# Substitutions in a nanobody against a MobA-like NTP transferase domain protein

The target is a MobA-like NTP transferase domain-containing protein from unclassified Euryarchaeota.

Target sequence: MMIMTTYVILAGGKSSRMKQDKSMMKRGTNRIYQLCKSMGKSSIITLCGDESRIDFFEGEVWPDPTGLRGALDVIKWCFNNIEDRIQLIPCDAFNLEKEALRWLDTFDNATPVDYLGNRQPLLSVISDKEKIDFSANDIRGLFSNIPSVVNEKIAGQFNNFNTEDDLSKLGQSSS

Starting nanobody, numbered sequentially along the chain: QVQLVESGGGLVQPGRSLRLSCAASGYNVGGRYMAWYRQAPGKQRELVASIIIGSSPKYADSVKGRFTISRDNGKNTVYLQMNSLKPEDTAVYYCNVGNNIYWGQGTQVTVSS

A model of the two together, with the target as the first chain:
């Protein structure tokens, strides 16, 4: 095995878009798991946040380590403790398909850009952990040294918005 | 192919100790998530203890101070040391690697006078 990629599905976040519908979160995360499984020989780990949610998801599921506060700390922990090349995937990547994952596989280190022109750090692929800015205070800063990559034909696969409300909020605020 | 084999269960009197072992093959226990669960008759399977790299072990409140999870990466084995056993600890004990597919057969622990 020459290069091992671990897919890390982030399913422990505090995003309000999915917390109201446990069935939607389960289906979304399990769809991502099946998508990753279809890629073949990769290791797949779902980070589920609280340990009570371990049985909620398919495949290998880990709770967040004790004492970590929010997605930033969990992602830093992943880069410090998983030696493989890492592909991050948020559980709300509703538009992600196999074509996008195959494309991301062609890069050593990359953060994709969605069809609105925004970087999607939670879809980053990282081989070289030394390029991560562990001193950063937010997720955007964590990946500040990682190249943006653009593929206009598949950029929509990197968006996590399926509703008009989400798009309106982006157009009004960058926060 | 992942295989998990639990051993070390038995019938013991209250207050005694047992050490459970989970031998893994096809899965490297070092650097990954491992857990012990238990299931008593008529009850749901519950988490007893877990261990993950970069963090302290975690325990159910009912076993804190009495049970200790540990691992031996050289033997690819996870242990559960169970001290001061109580009748309420009677259950089939399972090790797991954080999934709903790879469960062992379990090992019975019975605590009775």
């Amino acid at each position: 095995m020459m290069i091992m990629t671990t897919y890390v599905i982030l399913a422990g976040g505090k995003s309000s878009r999915m917390k109201q519908d446990k069935s939607m979160m389960k289906r979304g995360t399990n769809r991502i798991y099946q998508l990753c499984k279809s890629m073949g020989k990769s290791s797949i780990i779902t980070l589920c946040g609280d340990e009570s949610r371990i049985d909620f998801f398919e495949g290998e599921v880990w709770p967040d380590p004790t004492g970590l506060r929010g997605a930033l700390d969990v992602i830093k922990w992943c880069f410090n403790n998983i030696e493989d090349r890492i592909q991050l995937i948020p559980c709300d990547a509703f538009n992600l398909e196999k074509e996008a994952l195959r494309w991301l596989d062609t890069f050593d280190n990359a953060t994709p850009v969605d069809y609105l022109g925004n970087r999607q750090p939670l879809l980053s692929v990282i081989s070289d952990k030394e390029k991560i800015d562990f001193s950063a205070n937010d997720i955007r800063g964590l990946f500040s040294n990682i190249p943006s990559v653009v593929n206009e034909k598949i950029a929509g696969q990197f968006n996590n918005f399926n509703t008009e409300d989400d798009l309106s909020k982006l157009g009004q605020s960058s926060s | 192919q992942v295989q998990l084999v639990e051993s070390g269960g038995g019938l013991v009197q209250p207050g005694r100790s047992l050490r459970l072992s989970c031998a893994a093959s096809g899965y490297n226990v070092g650097g990954r998530y491992m857990a012990w669960y238990r299931q008593a008759p008529g009850k749901q399977r519950e988490l007893v203890a877990s261990i993950i790299i970069g963090s302290s072990p975690k325990y159910a409140d009912s076993v804190k101070g009495r049970f200790t999870i540990s691992r031996d990466n050289g033997k690819n084995t996870v242990y559960l040391q169970m001290n001061s056993l109580k009748p309420e600890d009677t259950a089939v004990y399972y090790c797991n690697v954080g999934n709903n597919i790879y469960w062992g057969q379990g090992t019975q622990v019975t605590v009775s006078s």

Every structure and binding outcome described here comes from computational prediction, not from measurement.

## S55T + N100R

With S55T + N100R, predicted binding deteriorates versus the starting design, our first reference. In that design, binder Ser55 rests on target Pro65 and hydrogen-bonds to the Thr66 backbone, while binder Asn100 only grazes target Phe57 and Gly59. The candidate cannot be placed reliably on the target, so neither the added methyl group nor the long, charged arginine can be singled out.

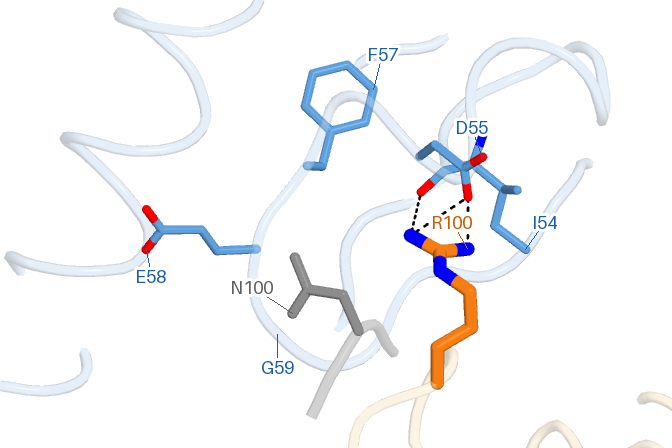
N100R, with the old side chain in gray, the new one in orange, and target Ile54, Asp55, Phe57, Glu58 and Gly59 in blue. These views use one predicted model apiece and draw its polar contacts as dashes; only those that persist from model to model count as bonds in the text.

## G98Y

If G98Y is made, the nanobody is expected to bind worse. Binder Gly98, in CDR3, forms a backbone-to-backbone hydrogen bond with target Val61, and the tyrosine candidate has no dependable binding mode. Main chains this close together probably leave little room for a ring.

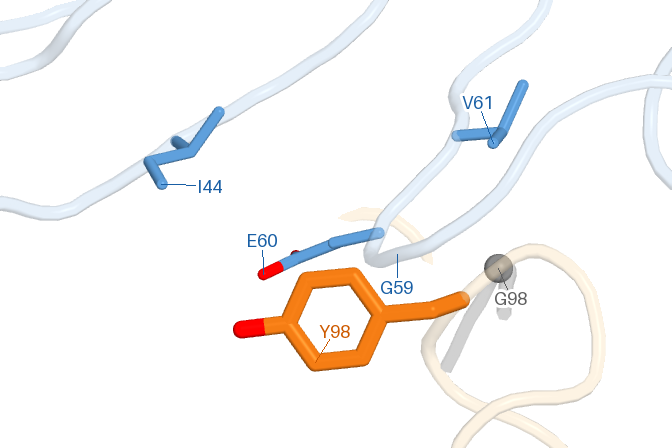
G98Y laid onto the earlier design's pose, near target Ile44, Gly59, Glu60 and Val61.

## Y33H

With Y33H in place, the modelled nanobody falls far short of the reference. Binder Tyr33, in CDR1, lies against target Trp62 and Pro63, whereas with histidine the docking becomes uncertain. A smaller, more polar ring is plausibly a poor partner for these nonpolar surfaces.

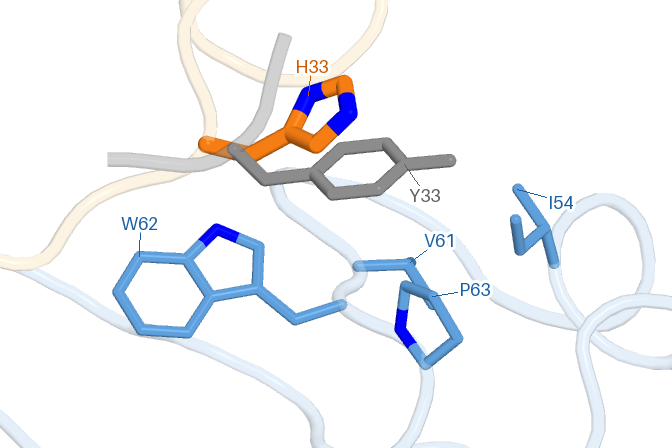
Y33H beside target Ile54, Val61, Trp62 and Pro63.

## G98P

Upon G98P, the complex is predicted to form far less readily. No well-defined arrangement replaces the glycine's backbone bond to target Val61. Proline lacks an amide hydrogen, restricts the main chain and adds bulk, any of which could upset that pairing.

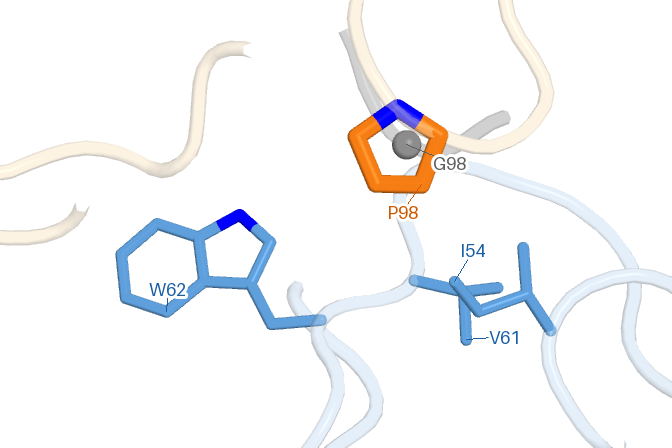
G98P beside target Ile54, Val61 and Trp62.

## G31R + I52V + S55D

For G31R + I52V + S55D, computed binding holds about steady, and the starting design remains the reference. Binder Gly31 only brushes target Trp62, while Arg31 makes a salt bridge with target Glu83. Binder Val52 keeps the isoleucine's packing against target Trp62 and Trp77. Binder Asp55 preserves the serine's contacts and adds packing and a side-chain hydrogen bond with target Thr66.

Elsewhere, binder Lys58 now leans on that threonine, but binder Ile53 loses its backbone hydrogen bond to target Trp77. Gains and losses may cancel, or the new polar contacts may be worth little in competition with water.

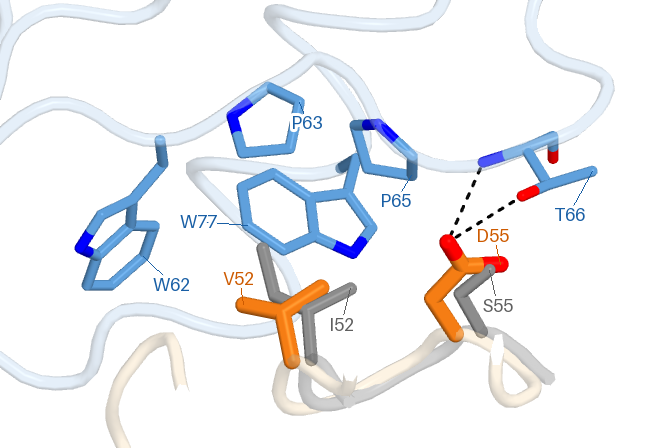
S55D and I52V with target Trp62, Pro63, Pro65, Thr66 and Trp77.

## R32T + Y33K

If R32T + Y33K is made, predicted binding gets worse. Binder Arg32 forms a salt bridge with target Glu60 and joins binder Tyr33 in covering target Trp62. The candidate, whose position on the target is unresolved, gives up both the charge at 32 and the ring at 33. Either loss could account for the decline.

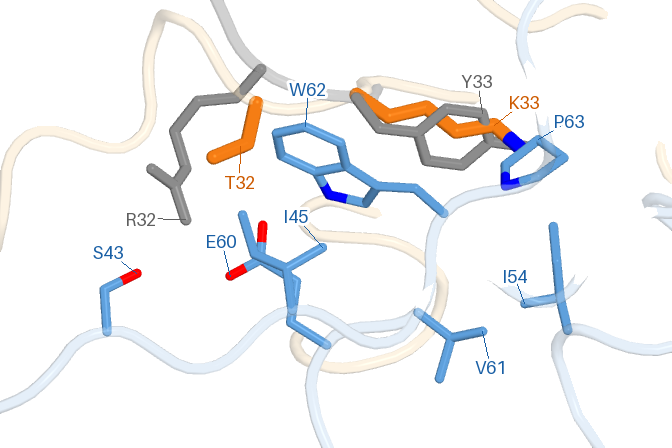
Y33K and R32T laid onto the earlier design's pose, with target residues including Ser43, Glu60, Trp62 and Pro63.

## G98F

With G98F in place, the nanobody is predicted to underperform the reference by a wide margin. The glycine's backbone bond to target Val61 again gives way to an uncertain complex. Tyrosine, proline and phenylalanine all do harm here, which suggests that the position depends on glycine's small size or backbone freedom.

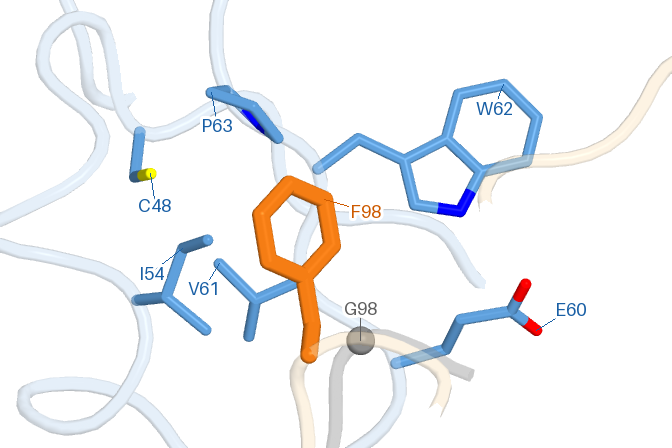
G98F laid onto the earlier design's pose, with target residues including Ile54, Glu60, Val61 and Trp62.

## Y33S + G54Y

Upon Y33S + G54Y, the modelled complex forms far less readily. Serine removes the ring that covers target Trp62 and Pro63, and tyrosine adds bulk where binder Gly54 skims target Trp77 and Asn81. No trustworthy new contacts can be read. Y33H makes the lost ring a likely contributor, though the two substitutions are not separated.

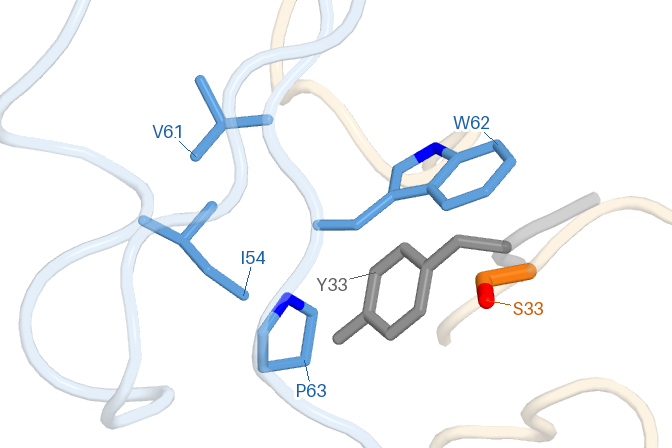
Y33S laid onto the earlier design's pose, near target Ile54, Val61, Trp62 and Pro63.

## I53G

With I53G, predicted binding improves, and this candidate becomes the reference. Binder Ile53, in CDR2, sits against target Asn81 and hydrogen-bonds through its backbone to target Trp77, whereas Gly53 hardly touches either. Thinner contacts do not explain a gain. Perhaps glycine lets the rest of the loop settle more comfortably.

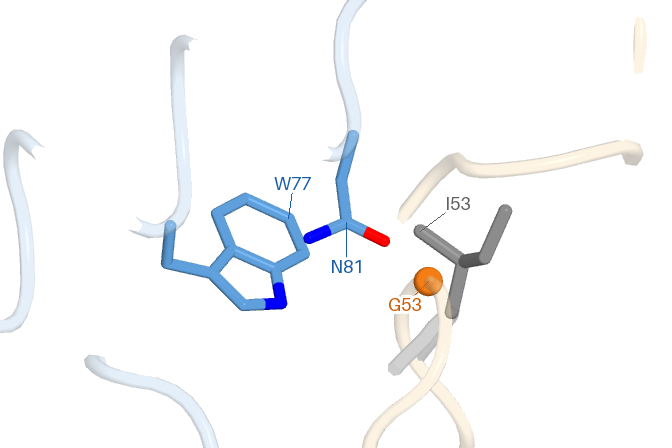
I53G beside target Trp77 and Asn81.

## G54A + S55R + N100R

If G54A + S55R + N100R is made, the nanobody is expected to bind far worse. Each replaced residue makes hydrogen bonds in the new reference: the binder Gly54 backbone to target Asn81, binder Ser55 to target Trp77, and binder Asn100 to the main chain of target Asp55 and Phe57. The candidate finds no convincing fit, possibly because arginines are too long for such close polar contacts. N100R also appears in the first candidate, but neither case isolates it.

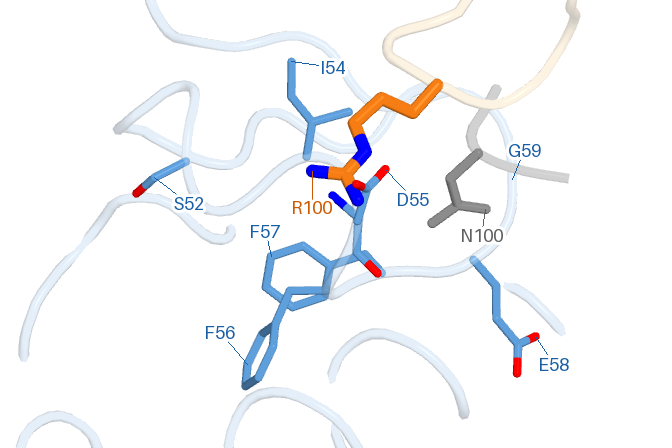
N100R laid onto the earlier design's pose, with target residues including Asp55, Phe57, Glu58 and Gly59.

## G54N

With G54N in place, the modelled nanobody roughly matches the reference, which stays unchanged. The backbone hydrogen bond from binder Gly54 to target Asn81 fades to a glancing contact with the asparagine, so that bond seems to contribute little.

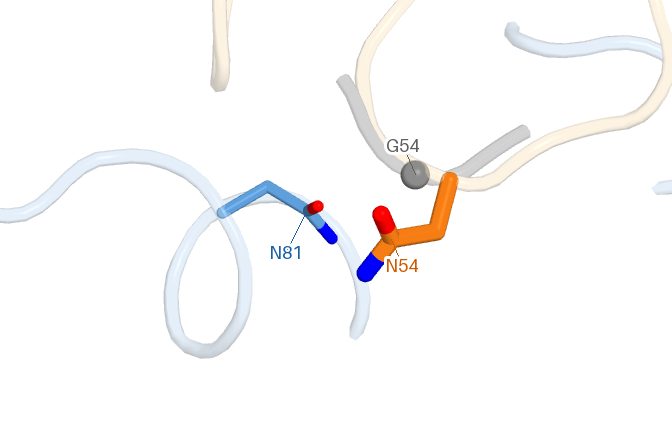
G54N beside target Asn81.

## N99G

Upon N99G, the complex is predicted to form more readily, and the substitution joins I53G in the reference. Binder Asn99 only grazes target Gly59, and Gly99 sits just as lightly by target Ile54 and Val61. The new contacts lie elsewhere: the binder Gly31 backbone hydrogen-bonds to target Asn81, binder Tyr33 hydrogen-bonds to target Glu51, and binder Ile101 settles on target Gly59. Removing the side chain may allow the whole nanobody to seat better.

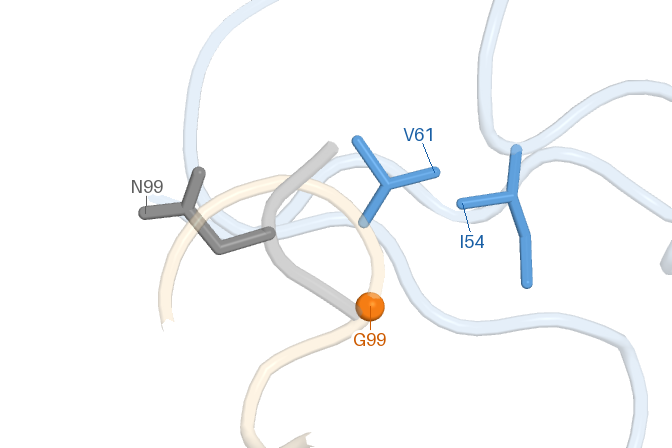
N99G near target Ile54 and Val61, with the old binder laid onto the new pose.

## G54N + S56D + I101Y

For G54N + S56D + I101Y, computed binding improves over the reference, and all three are carried forward. Binder residue 54 remains marginal to target Asn81. Binder Asp56 makes a backbone hydrogen bond to target Thr66, which Ser56 merely brushes, and binder Tyr101 covers target Gly59 and Glu60 as the isoleucine does.

The gain comes despite lost hydrogen bonds from binder Tyr33 and Ser50 to target Glu51, and from binder Asn100 to the target Phe57 backbone. Since G54N alone is neutral in an earlier background, the other two substitutions are likelier sources, but their shares are unknown.

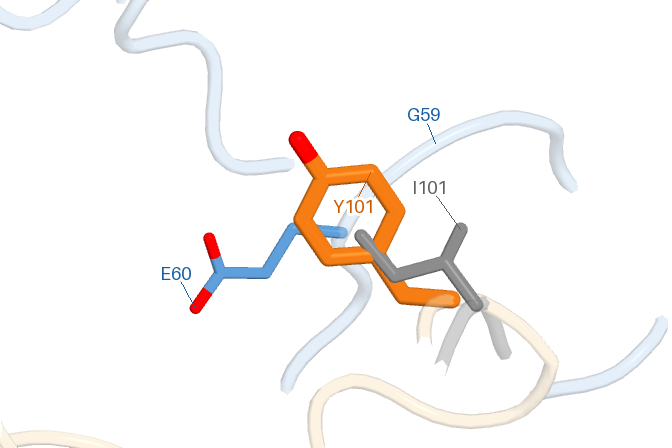
I101Y beside target Gly59 and Glu60.

## G30R + Y101L

If G30R + Y101L is made, the nanobody is expected to bind about equally well, and neither substitution is kept. Binder Gly30 has no consistent contact, and Arg30 only just reaches target Glu83. Binder Leu101 retains the packing on target Gly59 and Glu60, while binder Asp56 loses its backbone bond to target Thr66. Position 101 apparently can do its job without an aromatic ring.

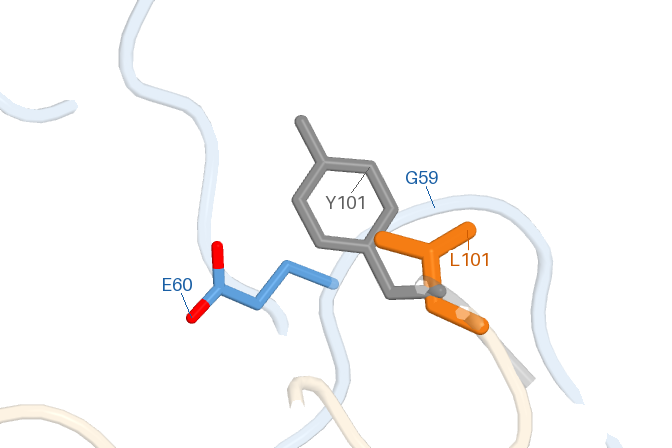
Y101L beside target Gly59 and Glu60.

## I52L + P57L

With I52L + P57L in place, the nanobody is predicted to outbind the reference and replaces it. Binder Leu52 meets the same target residues as the isoleucine: Trp62, Pro65 and Trp77. Binder Pro57 lightly touches target Thr66, while Leu57 makes no lasting contact.

The clearest change is at binder Asp56, which now lies against target Pro65 and trades its backbone hydrogen bond for side-chain bonds to the backbone and side chain of target Thr66. Binder Gly31 loses its backbone bond to target Asn81. Releasing the proline's constraint or reshaping residue 52 could each reposition CDR2.

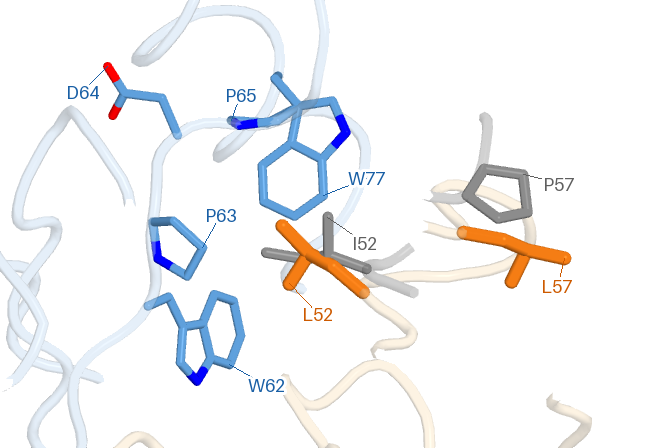
I52L and P57L with target Trp62, Pro63, Asp64, Pro65 and Trp77.

## G99S

Upon G99S, the modelled complex forms less readily, so glycine stays. Binder Ser99 presses against target Ile54 and hydrogen-bonds to the target Val61 backbone, where Gly99 only skims both. These added contacts do not explain the decline. Glycine fares better here than either asparagine or serine, perhaps because the loop needs a conformation or close approach that a side chain hinders.

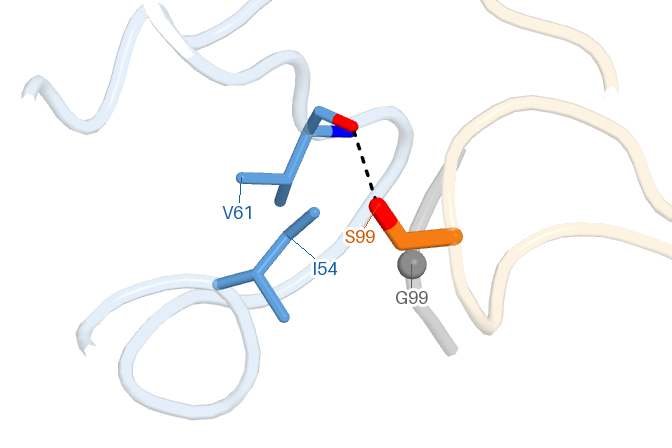
G99S beside target Ile54 and Val61.

## I52L + I53G + G54N + S56D + P57L + N99G + I101Y

The best design overall carries these seven substitutions. It is predicted to bind far better than the starting nanobody, and its interface is modelled with confidence.

Final sequence: QVQLVESGGGLVQPGRSLRLSCAASGYNVGGRYMAWYRQAPGKQRELVASILGNSDLKYADSVKGRFTISRDNGKNTVYLQMNSLKPEDTAVYYCNVGGNYYWGQGTQVTVSS

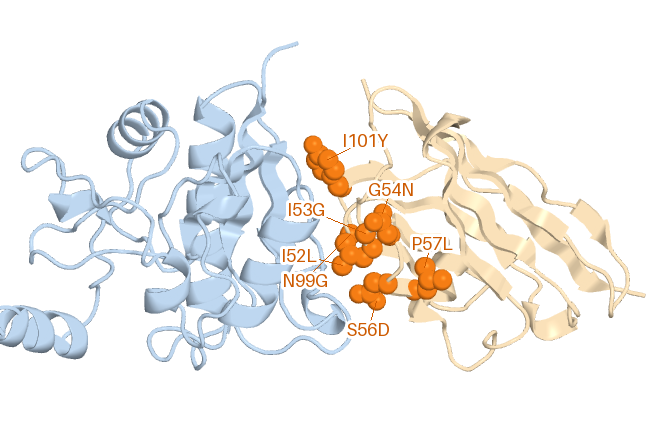
The whole final complex, with the target in pale blue, the binder in pale orange, and side chains that differ from the start as orange spheres.

## What the target wants from a binder

The predictions favor a binder built around the target loop from Gly59 to Thr66. In the binder's CDR1, Tyr27 hydrogen-bonds to target Glu60, and the positive Arg32 pairs with that glutamate, bonds to target Ser43 and rests on target Trp62. Binder Tyr33 spreads a large aromatic ring over target Ile54, Trp62 and Pro63.

In CDR2, they favor an aliphatic residue at 52 against target Trp62, Pro65 and Trp77, followed by glycine at 53. In the best design, the short, polar binder Asp56 hydrogen-bonds to target Thr66, and binder Lys58 forms a salt bridge with target Glu51.

In CDR3, they favor glycine at both 98 and 99, with the backbone of 98 paired to target Val61. Binder Asn100 hydrogen-bonds to target Asp55, and a sizeable side chain at 101, tyrosine or apparently leucine, covers target Gly59 and Glu60.

The predictions argue against adding side chains at binder positions 98 or 99, against replacing Tyr33 with a smaller or charged residue and, less certainly, against arginine at 100. Extra contacts alone are a poor guide here, since the single substitutions that improve predicted binding both remove a side chain.